The target is the molybdopterin synthase sulfur carrier subunit: MKILLFGIAKDIAGAPVIQVDAPVAKVAALKEHLYQQYPRLRELKSCMIAVNKVYATDDAALQPDDEIAVIPPVSGG

We start from this antibody Fv, with each chain numbered sequentially: VH: QVQLVQSGAEVKKPGASVKVSCKASGYTFTDYNLHWVRQAPGQGLEWVGWIDPYSDYSFYAQKFRGRVTMTRDTSISTAYMELSRLRSDDTAVYYCARVLGDDSMDDLAYWGRGTLVTVSS VL: QAVLTQPPSVSGAPGQRVTISCTGSSSNNIEDYDVHWYQQLPGTAPKLLIYGDDERPSGVPDRFSGSKSGTSASLAITGLQAEDEADYYCQSVDENNFEVVFGGGTQLTVL

The two are predicted to dock like this:
């Protein structure tokens, strides 16, 4: 699945878009996968995961064709 | 120098749509998020949403979701906001604004002069 | 919906110090999220005055300062000048849906 990254998350990953090919069923699993791959994301107080342009909680189910965005809660600096 | 030049004032009837443009210059258009903020006459600022011109990703305030569409044309460094099914309480000045840094989310450092949209029967 | 509460108006004499408060509601904790401040002169677009709670963009005089403590943020203006007469808005993000929220605005009058 394609993951769009904004703000500081973009800098942490080194790209504005990444691919996650691992089978992740829920937002929580996606977050843990991203934290393992990009440890600095874990240091943020929180990041919003938007699924199809709506904020999704950790329990939200993911489909393979969902549009996923990582939106950090803090402004740049 | 960063500039955001907005389209001219519009007068619309209830039920119509309006499309406001925001032409950017003086920076790399695709590097920075753009926000849309409106201000009804004599009122405060109200956030509408933002767009990333690189990805064409947009995120809207829930109040406007279903009525607003934010787009851009990177070949002319221009962002657009379209608001449909207009009603009288949509009468406002509509601003485009650019974030301060390329890693910024909501510190709106550069503003257009605004576009007055008047909705009246 | 998150609410940022500002006094509707404040006033001061030239040369004096004024402060403008911005308080988050019980459901909107600004302690953990940046507060930005904007100045809007009559008939003009807003101008970013303070970002990241206390940072000044280039070109903003150091007589403007921001601070944050707990659920309240403050904009201070020292050496008040006639051209400071404007509306002032704070801004933060709603922690539950990450939407941008503006305060109701404060009209500053220089007497």
């Amino acid at each position: 699945m394609k993951i769009l990254l904004f703000g500081i998350a973009k800098d942490i990953a080194g790209a504005p878009v990444i691919q996650v090919d691992a089978p992740v069923a829920k937002v929580a699993a996606l977050k843990e996968h991203l934290y393992q791959q990009y440890p600095r994301l874990r240091e943020l107080k929180s990041c919003m995961i938007a699924v199809n342009k709506v904020y999704a909680t950790d329990d939200a189910a993911l489909q393979p064709d969902d549009e996923i965005a990582v939106i950090p809660p803090v402004s740049g600096g | 120098q960063v500039q955001l030049v907005q389209s001219g004032a519009e007068v619309k009837k209830p039920g119509a749509s309006v499309k406001v443009s925001c032409k950017a210059s003086g920076y790399t258009f695709t590097d920075y998020n753009l926000h849309w903020v409106r201000q009804a006459p004599g009122q405060g600022l109200e956030w509408v949403g933002w767009i990333d011109p690189y990805s064409d990703y947009s995120f809207y305030a829930q109040k406007f979701r279903g009525r607003v569409t934010m787009t851009r044309d990177t070949s002319i460094s221009t962002a657009y906001m379209e608001l449909s099914r207009l009603r009288s309480d949509d009468t406002a000045v509509y601003y485009c604004a650019r974030v301060l840094g390329d890693d910024s989310m909501d510190d709106l450092a550069y503003w257009g002069r605004g576009t007055l949209v008047t909705v009246s029967s | 919906q998150a609410v940022l509460t500002q006094p509707p108006s404040v006033s001061g004499a030239p040369g004096q110090r004024v402060t403008i408060s911005c308080t988050g509601s019980s459901s909107n904790n600004i302690e953990d999220y940046d507060v930005h401040w904007y100045q809007q002169l009559p008939g003009t677009a807003p101008k970013l005055l303070i970002y990241g709670d206390d940072e000044r963009p280039s070109g903003v005089p150091d007589r403007f300062s921001g601070s944050k403590s707990g659920t309240s943020a403050s904009l201070a203006i020292t050496g008040l000048q006639a051209e400071d007469e404007a509306d002032y808005y704070c801004q933060s993000v709603d922690e539950n849906n990450f939407e941008v929220v503006f305060g109701g605005g404060t009209q500053l009058t220089v007497l």

Every structure and binding effect we discuss is computed, not measured.

## Round 1

We begin with H:D107->Y + L:F98->W, a variant predicted to lower affinity. H: and L: mark the heavy and light chains, and target residues carry no prefix.

In CDR-H3, H:D107 only grazes S75, whereas tyrosine rests against it and forms a hydrogen bond. In CDR-L3, tryptophan keeps the phenylalanine's contacts with M48 and P73 and adds S46 and C47. These extra contacts don't explain the loss. The starting design remains the parent, our best design so far.

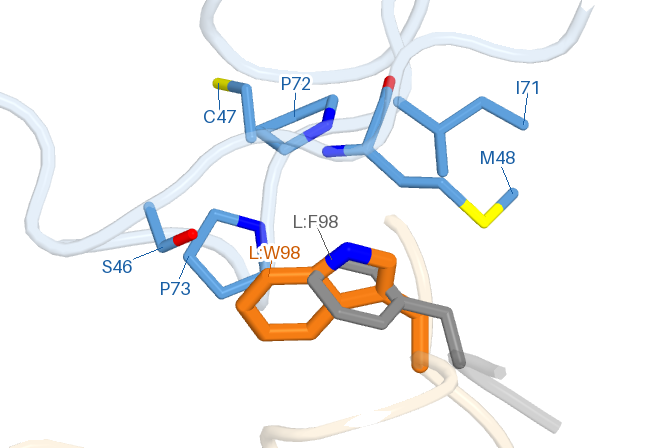
Here is L:F98->W near S46, C47, M48 and P73, with the old side chain gray, the new one orange and target residues blue. Here and below, any dashes link polar atoms that lie close in one sampled model; the text counts only contacts that most of the models share.

## Round 2

As far as predicted binding goes, H:S55->L + H:D106->T is beneficial.

The serine in CDR-H2 hardly reaches L4 and F6, while leucine settles against both, plausibly burying more of that hydrophobic surface. In CDR-H3, threonine gives up the aspartate's hydrogen bond to S75 and has no lasting contact, although L:D34 gains a bond to the S75 backbone. We can't divide the credit from this pair alone. Both edits go into the new parent.

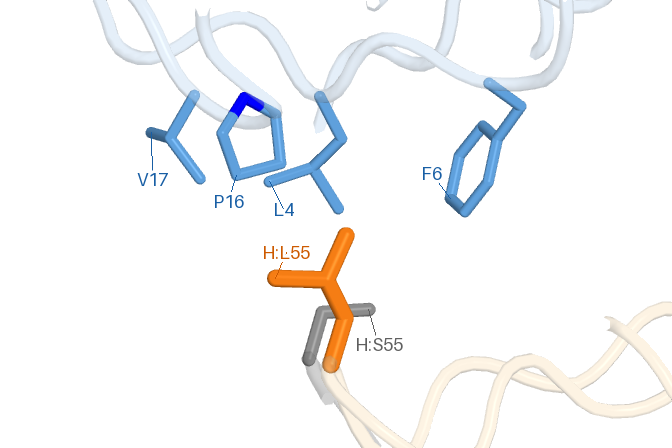
H:S55->L is shown with target residues L4, F6, P16 and V17.

## Round 3

The modeling suggests that H:Y57->I + L:F98->N greatly loosens binding relative to the parent.

Consider what is removed. H:Y57 lies across L4, F6, K53, E67 and A69, and L:F98 leans on M48. The variant can't be placed reliably on the target, so its new contacts are unknown. Losing broad aromatic packing is a reasonable explanation, but neither edit can be singled out. We keep the parent.

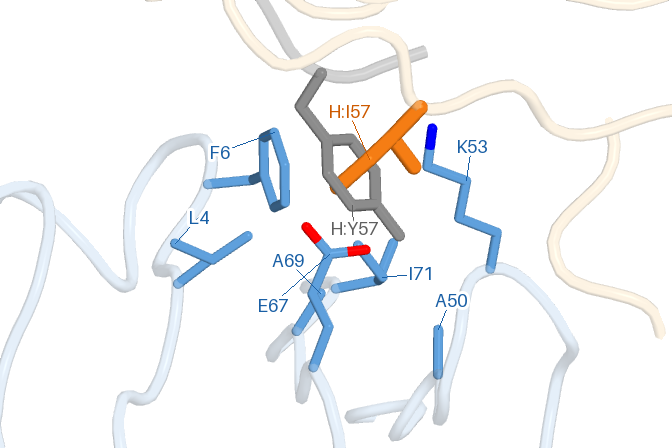
H:Y57->I is shown among L4, F6, K53, E67, A69 and I71.

## Round 4

Variant H:S104->P + L:G52->R is computed to be affinity-lowering.

H:S104 only brushes G76, and proline instead meets F6 and I71. In CDR-L2, arginine turns a faint contact with S75 into packing. Elsewhere, H:D103 gains S75 and H:M105 gains I71, but H:L55 leaves L4 and H:D102 loses its backbone hydrogen bond with K10. Proline restricts the backbone, so it may reshape CDR-H3 at a net cost. Neither edit stays.

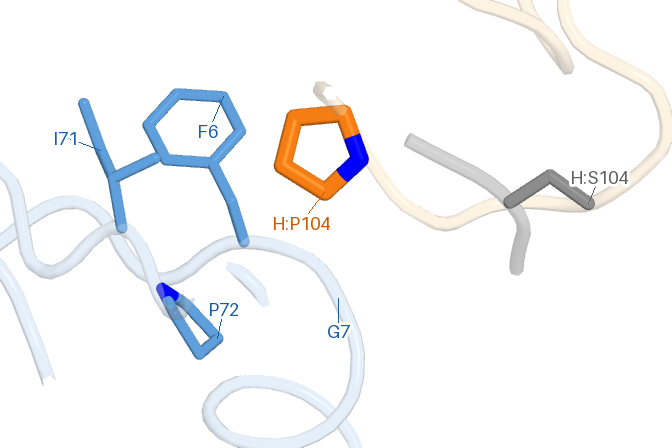
H:S104->P appears near F6, G7, I71 and P72, with the old binder laid onto the new pose.

## Round 5

For binding the target, H:D52->W + H:D107->H is predicted to be strongly detrimental.

In the parent, H:D52 sits against F6 and H:D107 skims S75. The variant yields no trustworthy arrangement of the complex. Tryptophan may be too large for the space beside F6, though the histidine could contribute too. We discard both.

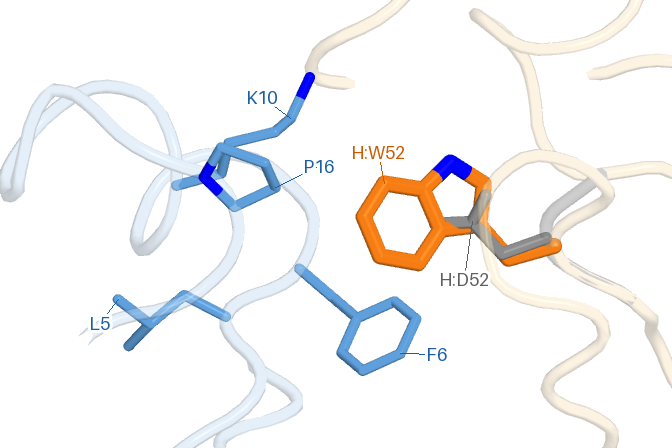
H:D52->W is shown with L5, F6, K10 and P16.

## Round 6

The modeled complex suggests that H:D103->S + L:Y33->W leaves binding about where the parent has it.

H:D103 sits near the similarly negative D11, and serine replaces that pairing with a hydrogen bond. However, it gives up packing on G7 and G76 and bonds to the backbones of I8 and G77, so gains and losses may cancel. In CDR-L1, tryptophan covers S46 and P73 just as tyrosine does. The parent stands.

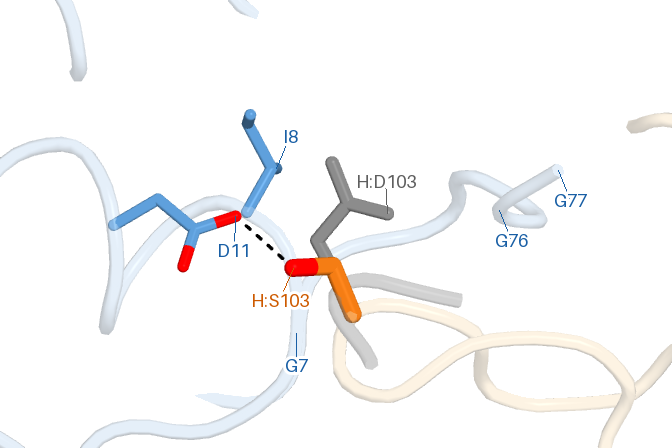
H:D103->S is shown beside G7, I8, D11, G76 and G77.

## Round 7

Variant H:D103->S + L:D34->N is predicted to roughly preserve affinity.

The serine makes the same trade at D11. Asparagine keeps the contact that L:D34 has with V74 but loses its hydrogen bonds to S75, and H:M105 slips off P72. In this combination, those bonds seem dispensable. With nothing gained, we carry neither edit forward.

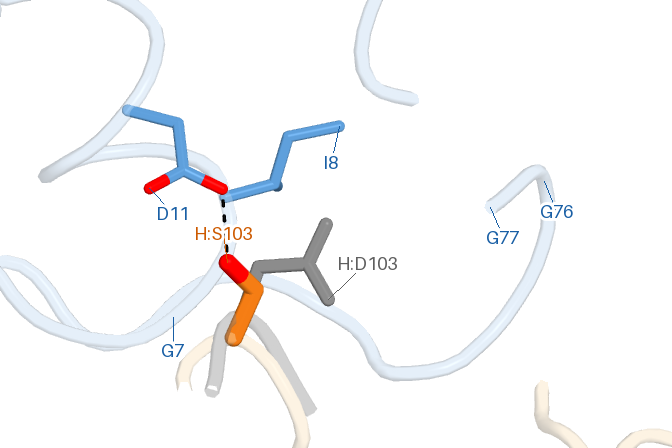
This variant's H:D103->S is drawn with G7, I8, D11, G76 and G77.

## Round 8

In terms of expected binding, L:D34->Y + L:N97->L is detrimental.

Tyrosine spreads over V74, S75 and G76, dropping the aspartate's hydrogen bonds. Leucine loses the asparagine's marginal contact with Y55. Since round 7 tolerates losing the same bonds, I would suspect the ring's bulk beside the target's tail, or a hydrophobic leucine left without a target partner. The parent is unchanged.

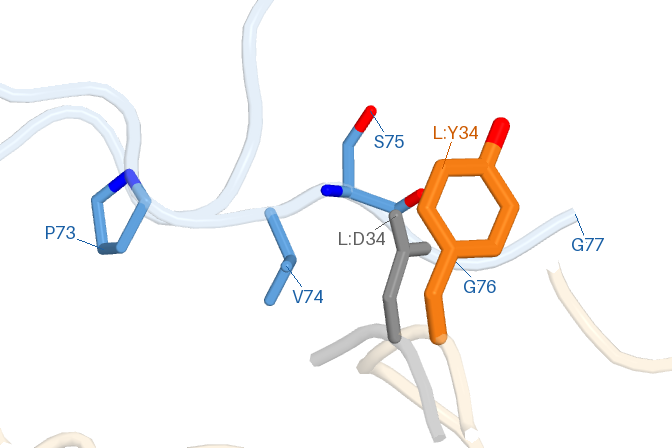
L:D34->Y is shown along the target's tail, P73 through G77.

## Round 9

The modeled complex suggests that L:G52->Q + L:N96->F makes little difference to binding.

Glutamine hydrogen-bonds to S75, which glycine scarcely reaches, and L:V93 picks up P73. Phenylalanine stays at the fringe of Y55, like the asparagine before it. A new hydrogen bond often just replaces one to water, which may be the case here. We stay with the parent.

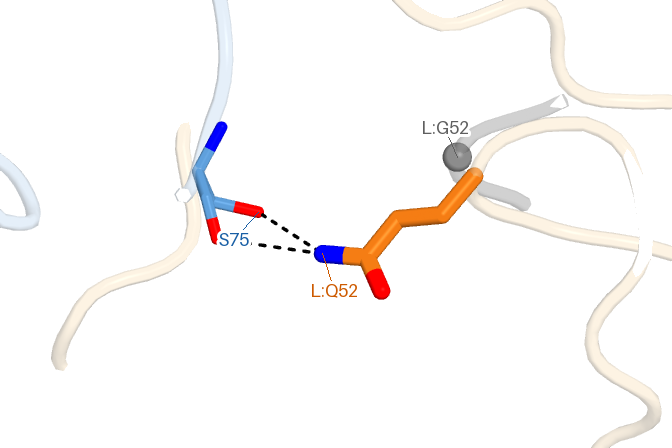
L:G52->Q is shown next to S75.

## Round 10

Variant H:F59->E + H:L100->N comes out as affinity-lowering in the prediction.

H:F59 lies against K53. You might expect glutamate to pair with that lysine, but no salt bridge appears, only glancing contacts with A50, K53, Y55 and I71. The ring may suit lysine's long hydrocarbon stem better. Neither H:L100 nor its replacement holds a target contact, though an effect within the loop is possible. Both edits are dropped.

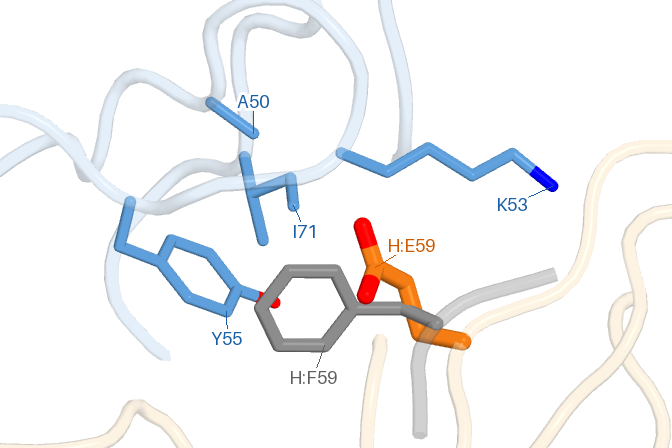
H:F59->E is shown with A50, K53, Y55 and I71.

## Round 11

As far as modeled binding goes, H:L55->S + H:Y57->F is detrimental.

Going back to serine keeps L4 but loses F6. Phenylalanine retains the tyrosine's packing partners and adds I71, while H:S58 gains a hydrogen bond to K53. Together with round 2, this points toward leucine on F6 being useful, although the missing tyrosine hydroxyl could also matter. We retain the parent.

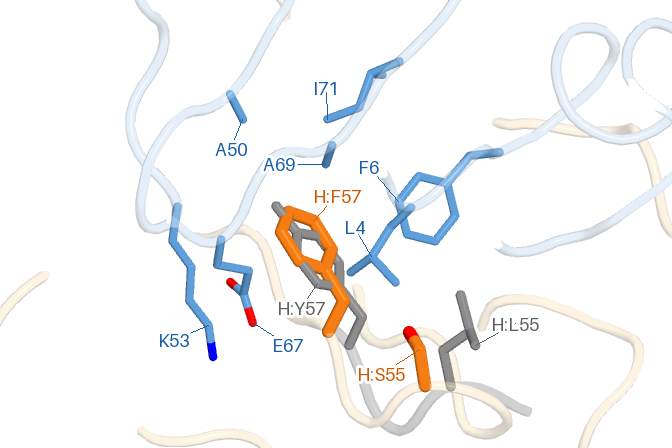
H:Y57->F + H:L55->S is shown with L4, F6, K53, E67, A69 and I71.

## Round 12

The modeled complex suggests that H:D52->T + H:S104->K binds far more loosely than the parent.

Threonine still meets F6, as aspartate does. Lysine exchanges serine's light touch on G76 for one on S75, and L:D34 loses its bond to the S75 backbone. These modest shifts don't account for so large a drop. Neither edit is kept.

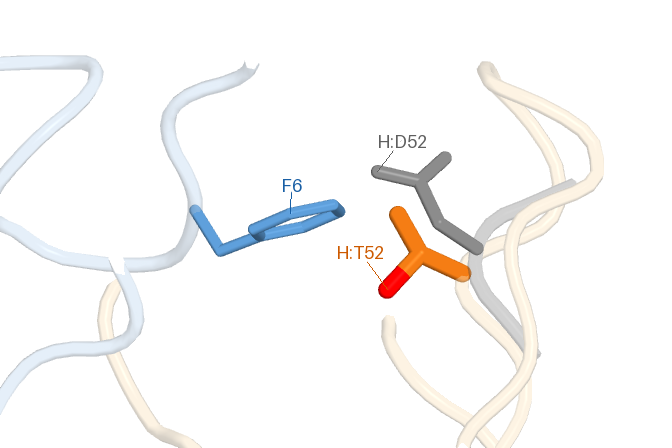
H:D52->T is shown beside F6.

## Round 13

Variant H:D52->V + L:Y33->L is predicted to lower affinity sharply.

Valine also maintains the F6 contact. Leucine keeps the tyrosine's P73 contact but loses S46, while H:M105 leaves P72 and H:F59 gains Y55. Notice that every variant replacing H:D52 fares much worse, each with a different companion edit. The aspartate may help shape CDR-H2, though it is never changed alone. The parent holds.

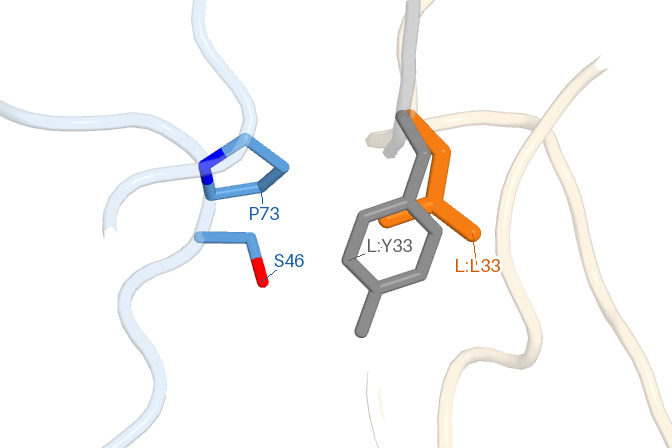
L:Y33->L is shown with S46 and P73.

## Round 14

For predicted binding, L:Y33->L + L:F98->M is essentially neutral.

This time leucine only skirts S46, P73 and V74. Methionine keeps the phenylalanine's M48 contact and extends to A50, Y55 and I71. Either it compensates or the leucine costs little, and the latter would strengthen our suspicion of H:D52->V in round 13. We adopt neither edit.

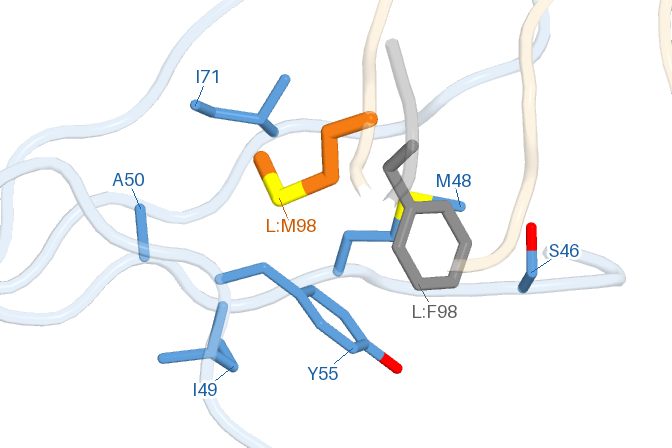
L:F98->M is shown among S46, M48, A50, Y55 and I71.

## Round 15

The modeled complex suggests that H:V99->T + L:N97->S does not appreciably change binding.

Neither valine nor the similarly sized threonine steadily engages the target. Asparagine grazes Y55, and serine grazes M48 and Y55. Conservative changes at the margins plausibly have little to alter, and we continue with the same parent.

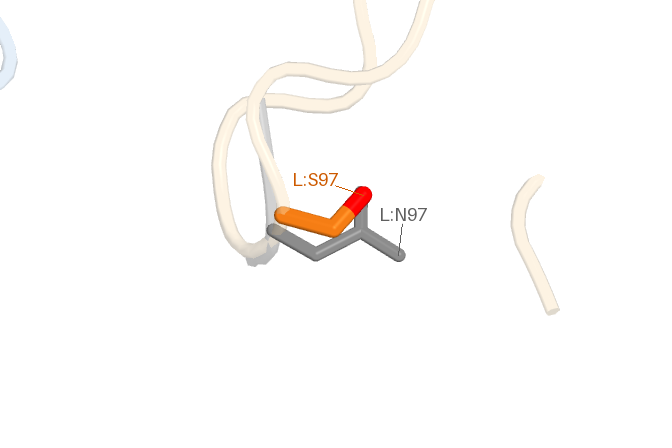
L:N97->S is shown with no target residue close enough to draw.

## Round 16

Variant H:N33->I + L:F98->A is computed to be affinity-enhancing.

Alanine, small as it is, keeps the M48 contact and adds Y55. Meanwhile H:F59 reaches A50, H:S104 bonds to the G76 backbone, and H:L55 shifts from L4 to P16. Removing the ring may let the surfaces settle together differently. In CDR-H1, neither asparagine nor isoleucine has a stable target contact, but isoleucine could help through internal packing. Both edits join the parent.

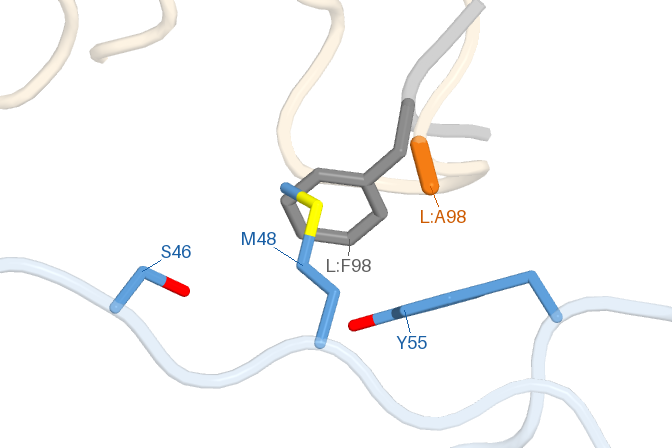
L:F98->A is shown with S46, M48 and Y55.

## Round 17

As far as predicted binding goes, L:H36->Q + L:N97->S is beneficial.

Histidine barely reaches S75 in the parent, whereas the more flexible glutamine hydrogen-bonds to it. CDR-H3 also closes on the tail, with H:L100 against G77, H:S104 against S75 and H:T106 against P73. The serine, like the asparagine, only brushes Y55. It also belongs to a neutral pair in round 15, so glutamine is the likelier contributor, though it isn't isolated. We keep both.

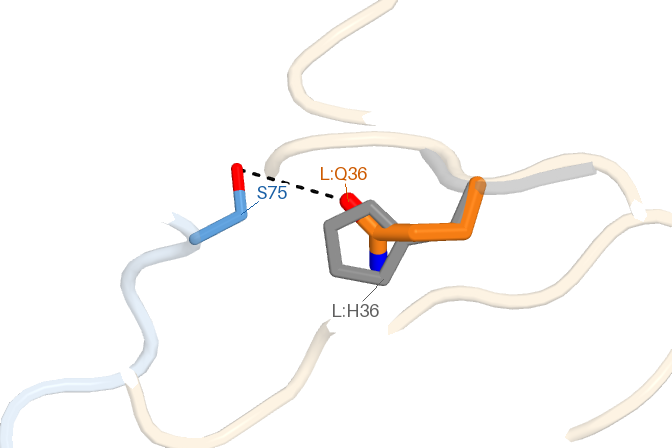
L:H36->Q is shown next to S75.

## What this target wants

Our best design carries H:N33->I + H:S55->L + H:D106->T + L:H36->Q + L:N97->S + L:F98->A. Its interface is modeled with confidence, and it is predicted to bind far better than the start.

Here is its sequence: VH: QVQLVQSGAEVKKPGASVKVSCKASGYTFTDYILHWVRQAPGQGLEWVGWIDPYLDYSFYAQKFRGRVTMTRDTSISTAYMELSRLRSDDTAVYYCARVLGDDSMTDLAYWGRGTLVTVSS VL: QAVLTQPPSVSGAPGQRVTISCTGSSSNNIEDYDVQWYQQLPGTAPKLLIYGDDERPSGVPDRFSGSKSGTSASLAITGLQAEDEADYYCQSVDENSAEVVFGGGTQLTVL

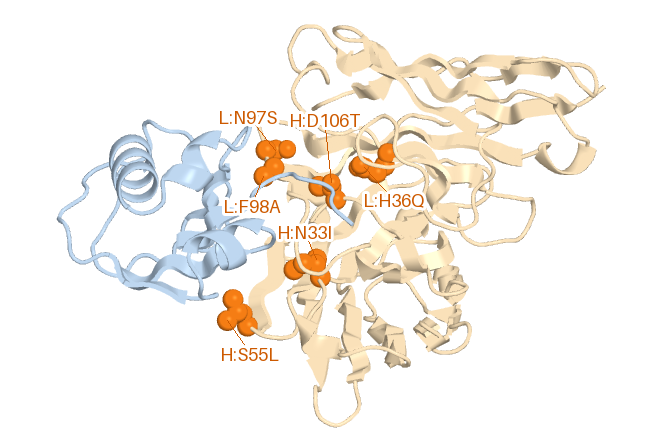
The whole final complex shows the target in pale blue, the binder in pale orange and side chains that differ from the start as orange spheres.

The predictions favor hydrophobic and aromatic cover around F6. H:W50 lies on F6 and I71, H:L55 on F6 and P16, H:Y57 across L4, F6, K53, E67 and A69, and H:F59 on A50, K53 and I71. They also favor keeping aspartate at H:D52, even though its contacts don't tell us why.

Along the tail, the favored design offers hydrogen-bond partners of moderate size. L:D34 and L:Q36 bond to S75, H:M105 and H:T106 to the V74 backbone, and H:D107 to the G76 backbone. Nearby, L:Y33 and L:V93 cover M48 and P73, and the small L:A98 suffices against M48 and Y55.

Because the edits come in pairs, our cautions are inferences. The predictions disfavor replacing H:D52, removing the rings of H:Y57 or H:F59, putting proline or lysine at H:S104, and crowding S75 with bulky side chains. On this target, extra contact alone does not reliably improve predicted binding.